Editing an antibody Fv against a DUF2442 domain-containing protein

The target is a DUF2442 domain-containing protein from the Terrabacteria group: MIPKLFQVKPLEGYRLLLEYSNGEKRILDTSYWLEKPMYQELKNVTLFNTVKISGITVMWVNGQDIAPDDLYEYSLPVAVSVII

The starting Fv, with its heavy and light chains each numbered sequentially: VH: EVKLHQSGAELVNPGASVKISCKAPGYIFNSYSIEWVKQRPGHGLEWIGEILPALGETNYNEKFKDKATFTADTSSNTAYMQLSSLTSDDSAVYYCAKSPLNYWGQGTTVTVSS VL: DIELTQSPSSMYASLGERVTITCKASQDIDYGINWFQQKPGKSPKTLIYHTDELNDGVPSRFSGSGSGQDYSLIISSLEFEDMGIYYCLQSYDDPKTFGGGTKLELK

A model of the two together, with the target as the first chain:
């Protein structure tokens, strides 16, 4: 049911713009992960901006990733994410 | 069933501008890009570019960056493409489509008179 | 720009025949290909997106496959309504580009 992740682009404020194979675009606020000790390195903006597609999810150059289900379920449609 | 509805045919003078509209369901404007495509006999199909209405972000094929301008009105769920400085080479059928180019509008024929 | 080469440019086929149309990209496009049909005077109708994902309302006799640079559209059993021009489109890299088309006619 969840579409396949096709593209990712880092945005300001540690957010990710996610594009799925059906053309749907969503924004993930990564704050939840960045509060965890194992993800603290991603607070470095240069490292954060290395994000790329890896299989069905995203990966940073340091080898960290986010579970693919979490990318979709914790992200919001672009229009909803910009209301704030 | 996904329906995109474009404005009607245009007959325009050289040097003028034209603005084509593309109305789509609101859920498309919330999460999808609207893409624009040109079709001429003998020249095939050409991708002009796209707009992500929720962010107002545009992405143009370099070939068309000085020809086409995209806008969108999220309150009316309508995307627009303006073509400027029209010449006979701009005579074509223009389509809008939902990303990833999987649902297409009916097309708008633009004819630039001599 | 990524160039797409469709083969054949035109063909004749009989009702019930298995039809294969190919699209070769000038570089890897990582499953970023769509297939669509266009009939004279009509807007394009997308059959398949992302290599093998059947678009809503498209008959199951249509399927897609491929990887890397080489992709195919397959019609398992040709029907009369399948006549038209078929195009591939890559959306892997900008600008998005189209193949030259394959005209499919009844034999």
């Amino acid at each position: 049911m969840i579409p396949k992740l096709f593209q990712v682009k880092p945005l300001e404020g540690y957010r990710l713009l996610l594009e799925y194979s059906n053309g749907e675009k969503r924004i993930l606020d990564t704050s939840y992960w960045l509060e965890k000790p194992m993800y603290q390195e991603l607070k470095n903006v240069t490292l954060f901006n290395t994000v790329k597609i890896s299989g069905i999810t995203v990966m940073w150059v340091n080898g960290q990733d986010i579970a693919p289900d979490d990318l979709y379920e914790y992200s919001l449609p672009v229009a909803v994410s910009v209301i704030i | 069933e996904v329906k995109l509805h474009q404005s009607g045919a245009e007959l325009v003078n050289p040097g003028a501008s034209v603005k084509i509209s593309c109305k789509a369901p609101g859920y498309i404007f919330n999460s999808y890009s609207i893409e624009w495509v040109k079709q001429r006999p003998g020249h095939g199909l050409e991708w002009i570019g796209e707009i992500l209405p929720a962010l107002g972000e545009t992405n143009y094929n370099e070939k068309f960056k000085d020809k086409a301008t995209f806008t969108a009105d999220t309150s009316s769920n309508t995307a627009y493409m303006q073509l400027s400085s029209l010449t006979s080479d701009d005579s074509a059928v223009y389509y809008c489509a939902k990303s990833p180019l999987n649902y297409w509008g009916q097309g708008t024929t633009v004819t630039v008179s001599s | 720009d990524i160039e797409l080469t469709q083969s054949p440019s035109s063909m004749y086929a009989s009702l019930g025949e298995r039809v294969t149309i190919t699209c070769k990209a000038s570089q890897d496009i990582d499953y970023g290909i769509n297939w669509f049909q266009q009939k004279p005077g009509k807007s394009p109708k997308t059959l398949i997106y992302h290599t093998d994902e059947l678009n809503d309302g498209v008959p199951s006799r249509f399927s897609g496959s491929g990887s890397g640079q080489d992709y195919s559209l397959i019609i398992s059993s040709l029907e009369f309504e399948d006549m038209g021009i078929y195009y591939c489109l890559q959306s892997y890299d900008d600008p998005k580009t189209f193949g030259g088309g394959t005209k499919l006619e009844l034999k």

All structures and binding effects described here are computed predictions, and none has been measured.

1. How does the starting design, the first reference, respond to heavy asparagine 30 to tyrosine, heavy glutamate 50 to glutamine, heavy lysine 98 to leucine and light serine 91 to isoleucine? Prediction: The candidate ranks lower and has no reliable pose. In the reference, heavy Asn30 rests against target Ala79, heavy Glu50 forms a salt bridge with target Lys25, and heavy Lys98 hydrogen-bonds to the backbone of target Asn22. Light Ser91 only grazes target Phe6. Neutral glutamine cannot keep the salt bridge, and leucine's side chain cannot hydrogen-bond, but no single edit can be blamed.

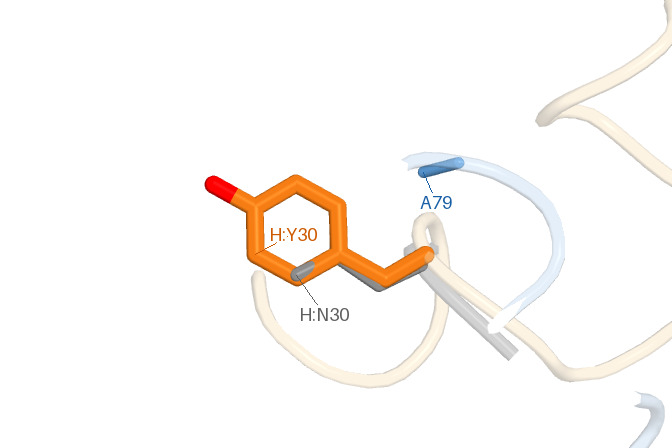
Heavy asparagine 30 to tyrosine beside target Ala79, with the old side chain gray, the new one orange and the target blue. Throughout, dashed lines are the polar contacts of just the one model drawn; the discussion ignores those that don't recur across predictions.

2. What does heavy proline 100 to serine do? Prediction: It ranks lower, with no dependable placement on the target. Heavy Pro100, in CDR-H3, lies against Asn22 and Gly23 in a target loop and the strand that follows. Serine probably gives up both the ring's snug fit and its restraint on the backbone.

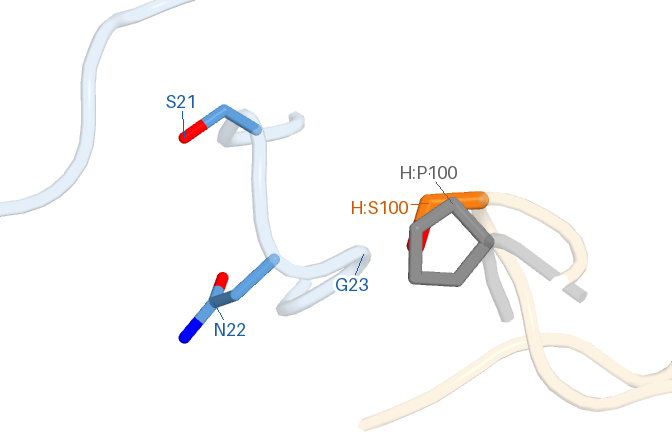
Heavy proline 100 to serine, near target Ser21, Asn22 and Gly23.

3. What comes of heavy asparagine 30 to lysine, heavy serine 31 to tyrosine, heavy tyrosine 32 to leucine and light tyrosine 92 to phenylalanine? Prediction: This combination ranks lower, and its pose is uncertain. In the reference's CDR-H1, Asn30 and Ser31 form backbone hydrogen bonds with target Ala79 and Lys25 respectively, while Tyr32 covers target Gly23 and Glu24. Light Tyr92 only skims the target. Reshaping neighboring residues may upset the heavy loop's close fit.

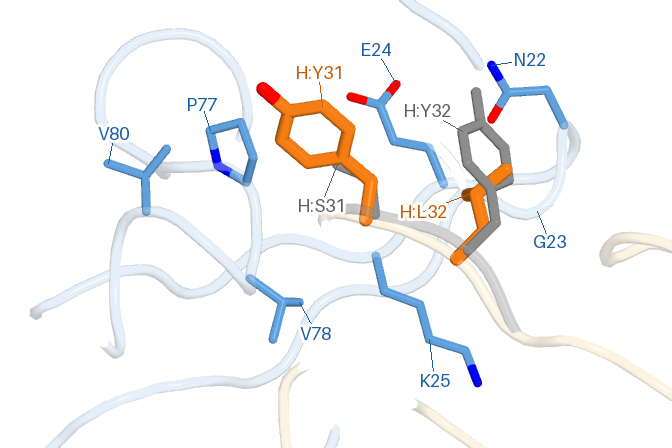
Heavy serine 31 to tyrosine and tyrosine 32 to leucine, laid onto the reference pose near target Gly23, Glu24, Lys25 and Val78.

4. Does heavy leucine 101 to isoleucine make a difference? Prediction: The candidate ranks higher and becomes the reference. Neither side chain keeps steady contact with the target, although light Tyr92 now settles against target Phe6. Isoleucine branches closer to the backbone and might adjust CDR-H3, but the contacts do not establish a cause.

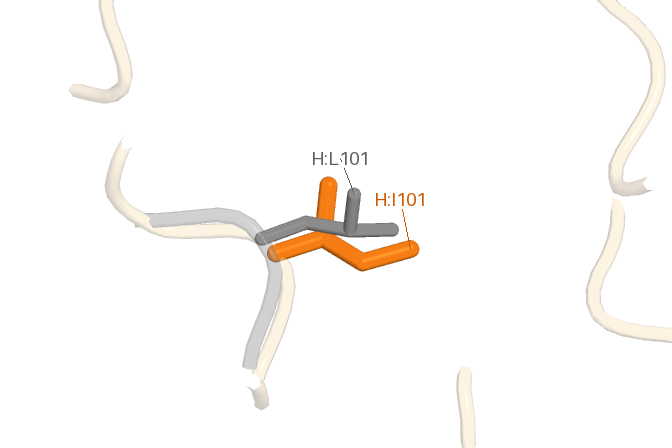
Heavy leucine 101 to isoleucine, with no target residue near enough to draw.

5. How does a candidate fare with heavy isoleucine 28 to serine, serine 31 to glutamine, threonine 58 to valine and proline 100 to isoleucine? Prediction: It ranks far lower and cannot be placed with confidence. Heavy Ile28 and Thr58 have no lasting target contacts in the reference, whereas heavy Ser31 bonds to the backbone of target Lys25. Replacing heavy Pro100 is a suspect, given candidate 2, though this mixture cannot prove it.

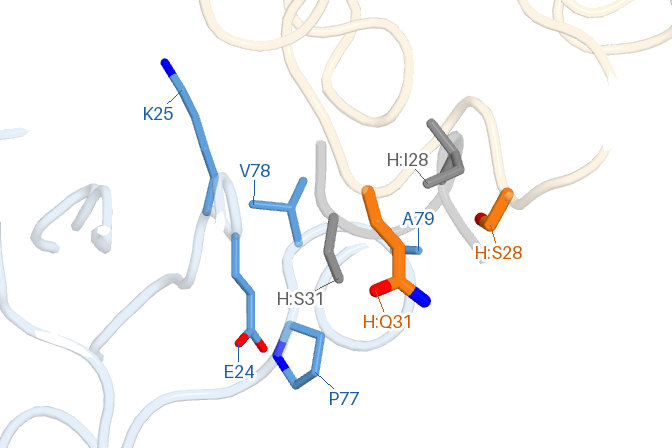
Heavy serine 31 to glutamine and isoleucine 28 to serine, near target Glu24, Lys25, Pro77, Val78 and Ala79.

6. What about heavy proline 100 to leucine? Prediction: The result ranks far lower, without a trustworthy pose. Leucine is nonpolar like proline, but it reaches farther and leaves the backbone freer. The spot against target Asn22 and Gly23 seems to need more than hydrophobicity.

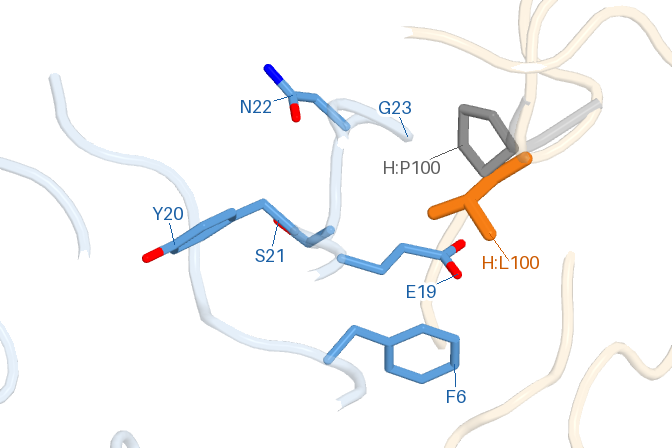
Heavy proline 100 to leucine, with target Phe6 and Glu19 through Gly23.

7. And heavy proline 100 to isoleucine on its own? Prediction: This too ranks far lower and yields no clear pose. The edit is enough by itself to cause a drop like that of candidate 5. Since serine, leucine and isoleucine all do worse, proline's compact, rigid ring is probably what suits target Asn22 and Gly23.

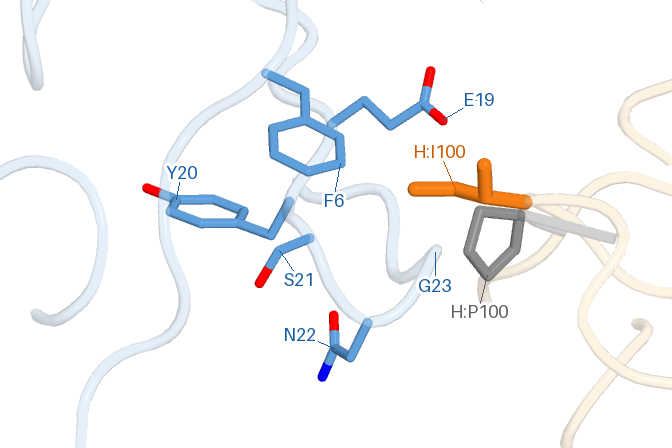
Heavy proline 100 to isoleucine, with target Phe6 and Glu19 through Gly23.

8. Where does heavy asparagine 30 to aspartate land? Prediction: It ranks about level with the reference, which stays. Heavy Asp30 keeps the packing and backbone hydrogen bond with target Ala79, as might be expected of a similar shape. In CDR-H2, Leu52 adds contact with target Leu17 and Val78, and Leu55 with target Ile27, to no clear benefit.

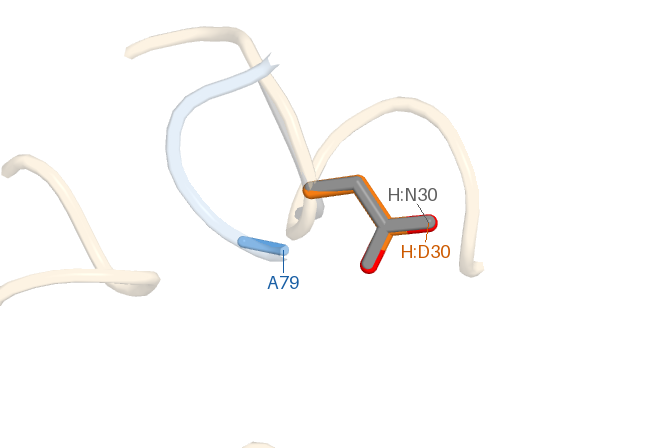
Heavy asparagine 30 to aspartate, beside target Ala79.

9. What is the effect of light tyrosine 49 to serine? Prediction: The design ranks lower. Light Tyr49 is a framework residue whose ring leans on target Ser21 and Asn22, and serine appears too short to reach them. Light Tyr31 gains contact with target Phe6, but light Tyr92 loses it.

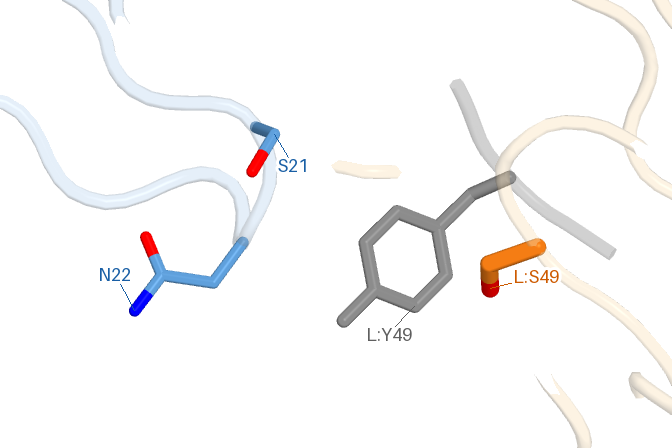
Light tyrosine 49 to serine, beside target Ser21 and Asn22.

10. What follows from heavy serine 31 to valine, heavy serine 33 to arginine, heavy leucine 55 to glycine and light aspartate 52 to glutamate? Prediction: Together they rank far lower, leaving the pose unresolved. In the reference, heavy Ser31 and Ser33 both hydrogen-bond to target Lys25, heavy Leu55 rests on target Val78, and light Asp52 makes no steady contact. Arginine could repel the lysine and glycine removes a nonpolar side chain, but their shares of the loss are unknown.

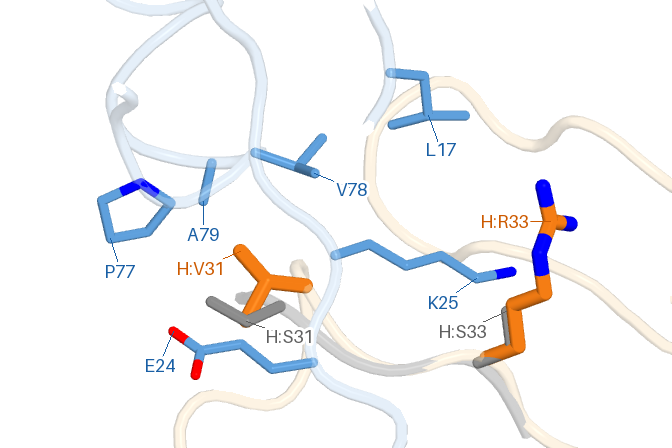
Heavy serine 31 to valine and serine 33 to arginine, laid onto the reference pose near target Leu17, Glu24, Lys25 and Val78.

11. How do heavy lysine 98 to glycine, light glycine 32 to isoleucine, light histidine 50 to asparagine and light serine 91 to arginine perform together? Prediction: The candidate ranks far lower, with no convincing pose. Heavy position 98 gives up the side chain that bonds to target Asn22, and light position 50 loses the ring that meets target Lys4, Phe6 and Ser21. Light Gly32 and Ser91 both brush target Phe6, so much larger replacements may crowd it.

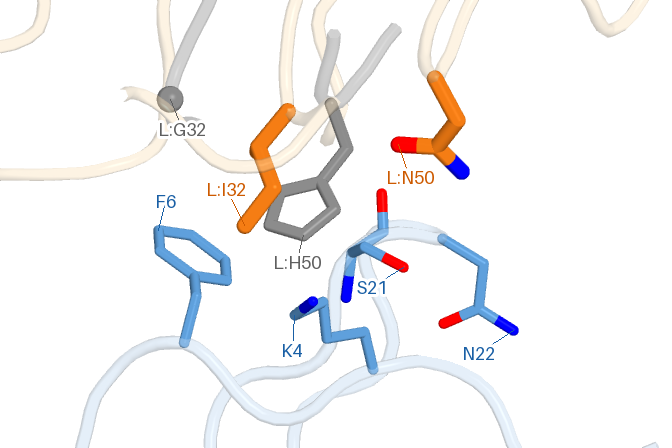
Light histidine 50 to asparagine and glycine 32 to isoleucine, near target Lys4, Phe6, Ser21 and Asn22.

12. What happens with heavy serine 99 to histidine? Prediction: It ranks lower. Heavy Ser99 hydrogen-bonds to the backbone of target Gly23, whereas histidine still touches Gly23 but bonds to target Glu19. Despite some new contacts elsewhere, heavy Glu50 loses its salt bridge to target Lys25, heavy Pro100 leaves target Gly23 and light Tyr49 leaves target Ser21. The larger ring seems to shift the interface.

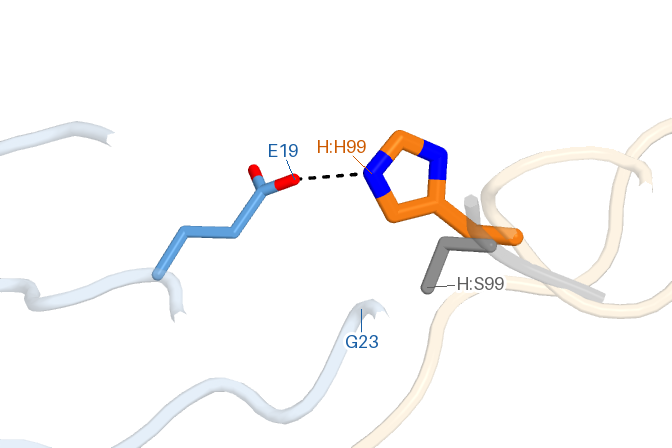
Heavy serine 99 to histidine, with target Glu19 and Gly23.

13. Where does a candidate stand with heavy asparagine 30 to leucine, heavy serine 31 to aspartate, heavy isoleucine 101 to leucine and light tyrosine 92 to arginine? Prediction: It ranks lower. Heavy Asp31 adds hydrogen bonds to the backbone of target Val78 and Ala79, and light Arg92 to that of target Phe6. However, heavy Leu30 lacks the backbone bond to target Ala79, heavy Ala54 leaves target Val78 and Ala79, and heavy Lys98 releases target Asn22. Heavy Glu50 also comes near the like-charged target Glu19. These costs, along with undoing candidate 4, may outweigh the gains.

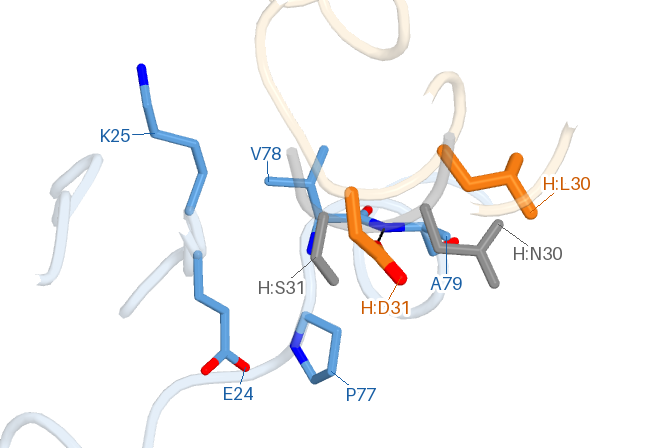
Heavy serine 31 to aspartate and asparagine 30 to leucine, near target Glu24, Lys25, Pro77, Val78 and Ala79.

14. What does heavy serine 33 to arginine do alone? Prediction: The edit ranks lower. Heavy Ser33 hydrogen-bonds to target Lys25, while arginine forms a salt bridge with target Glu19 and brings a positive charge close to that lysine. The bridge from heavy Glu50 to Lys25 disappears, as does the contact of heavy Pro100 with target Gly23. As in candidate 12, reaching Glu19 looks like a poor trade.

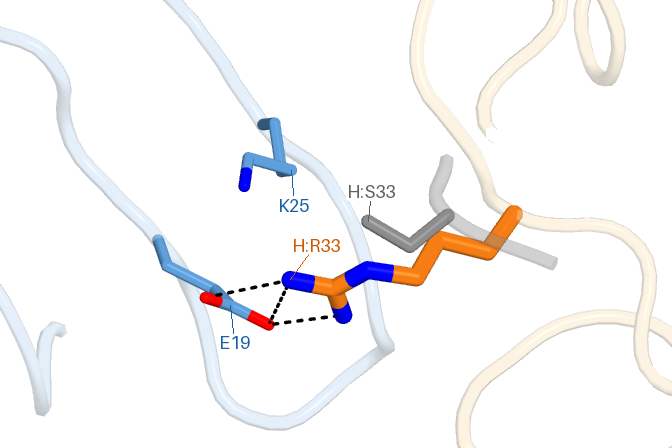
Heavy serine 33 to arginine, with target Glu19 and Lys25.

15. How does light glycine 32 to serine compare? Prediction: This candidate ranks lower. Either residue only grazes target Phe6, but with serine, light His50 and Tyr92 both lose their hold on that ring, and Tyr92 loses its backbone hydrogen bond to target Gln7. Glycine may supply the room or backbone shape that these neighbors need.

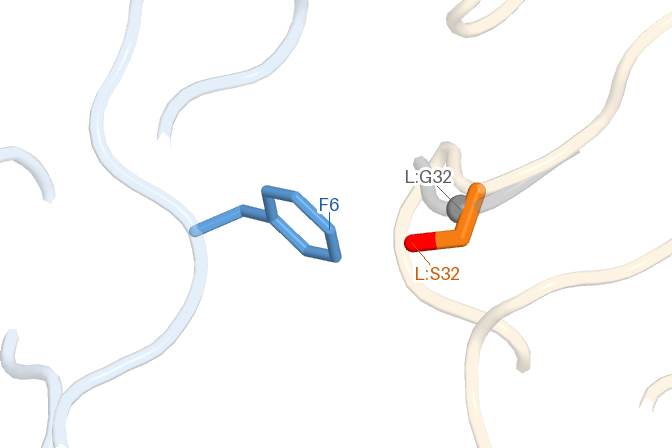
Light glycine 32 to serine, beside target Phe6.

16. What comes of light tyrosine 92 to arginine by itself? Prediction: It ranks far higher and becomes the reference. In CDR-L3, Arg92 keeps tyrosine's packing on target Phe6 and its backbone bond to target Gln7, and adds a hydrogen bond to the Phe6 backbone. A long side chain with a hydrogen-donating tip plausibly suits both the ring and the strand edge. Heavy Leu52 also gains target Val78, and heavy Leu55 gains target Ile27. The accompanying edits in candidate 13 apparently mask this benefit.

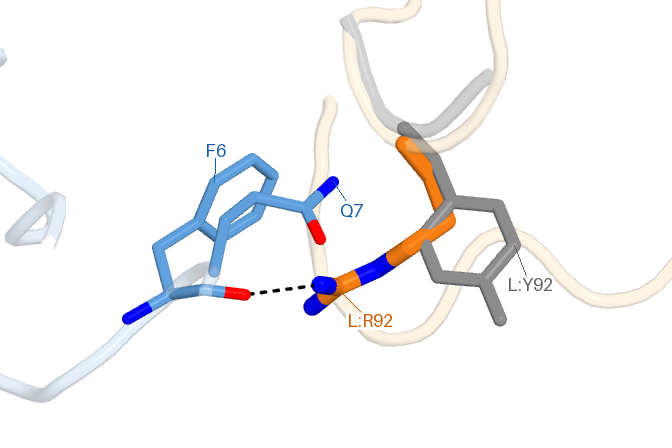
Light tyrosine 92 to arginine, with target Phe6 and Gln7.

17. What results from heavy asparagine 30 to leucine, heavy glutamate 57 to aspartate, light serine 91 to leucine and light aspartate 93 to asparagine? Prediction: The set ranks higher and is carried forward. Light Leu91 lies against target Phe6, which serine hardly reaches. Heavy Leu30 preserves the packing and backbone bond with target Ala79, and heavy Asp57 keeps glutamate's salt bridge to target Lys9. Light position 93 still has no steady contact, and light Tyr49 loses target Asn22. Better nonpolar cover of Phe6 may explain the gain, but that edit is not tested alone.

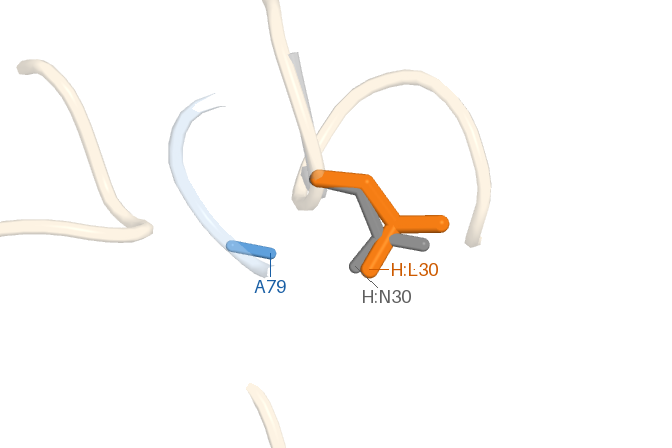
Heavy asparagine 30 to leucine, beside target Ala79.

Candidate 17 is the best design overall, ranking far higher than the start with a confidently predicted interface. It carries heavy Leu30, Asp57 and Ile101, and light Leu91, Arg92 and Asn93.

Its sequence is: VH: EVKLHQSGAELVNPGASVKISCKAPGYIFLSYSIEWVKQRPGHGLEWIGEILPALGDTNYNEKFKDKATFTADTSSNTAYMQLSSLTSDDSAVYYCAKSPINYWGQGTTVTVSS VL: DIELTQSPSSMYASLGERVTITCKASQDIDYGINWFQQKPGKSPKTLIYHTDELNDGVPSRFSGSGSGQDYSLIISSLEFEDMGIYYCLQLRNDPKTFGGGTKLELK

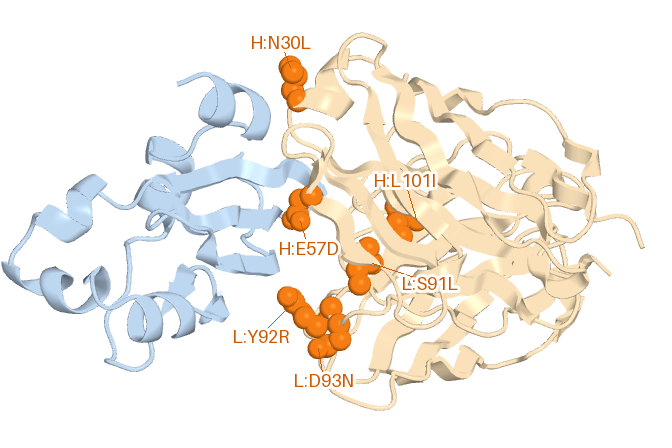
The whole final complex, with the target pale blue, the binder pale orange and side chains that differ from the start shown as orange spheres.

What does this target want from a binder? The predictions favor a close fit along target Asn22 to Lys25, with rigid proline at heavy 100, small serines at heavy 33 and 99, and a negative partner for Lys25 at heavy 50. Heavy Tyr32 covers Gly23 and Glu24, while heavy 30 and 31 bond through their backbones to Ala79 and Lys25. Nonpolar heavy Leu52, Ala54 and Leu55 cover the patch formed by target Leu17, Ile27, Val78 and Ala79, and an acidic residue at heavy 57 pairs with target Lys9. Isoleucine is preferred to leucine at heavy 101, for reasons that remain unclear.

Around target Phe6, the predictions most clearly favor arginine at light 92, with glycine kept at light 32. Light His50 and Leu91 also pack there, though neither is tested alone. Tyrosine is preferred to serine at light 49, even though its contacts fade in the final design.

The predictions argue against replacing heavy Pro100, putting positive charge beside target Lys25, enlarging light Gly32, or reaching for target Glu19 at the expense of the Lys25 salt bridge.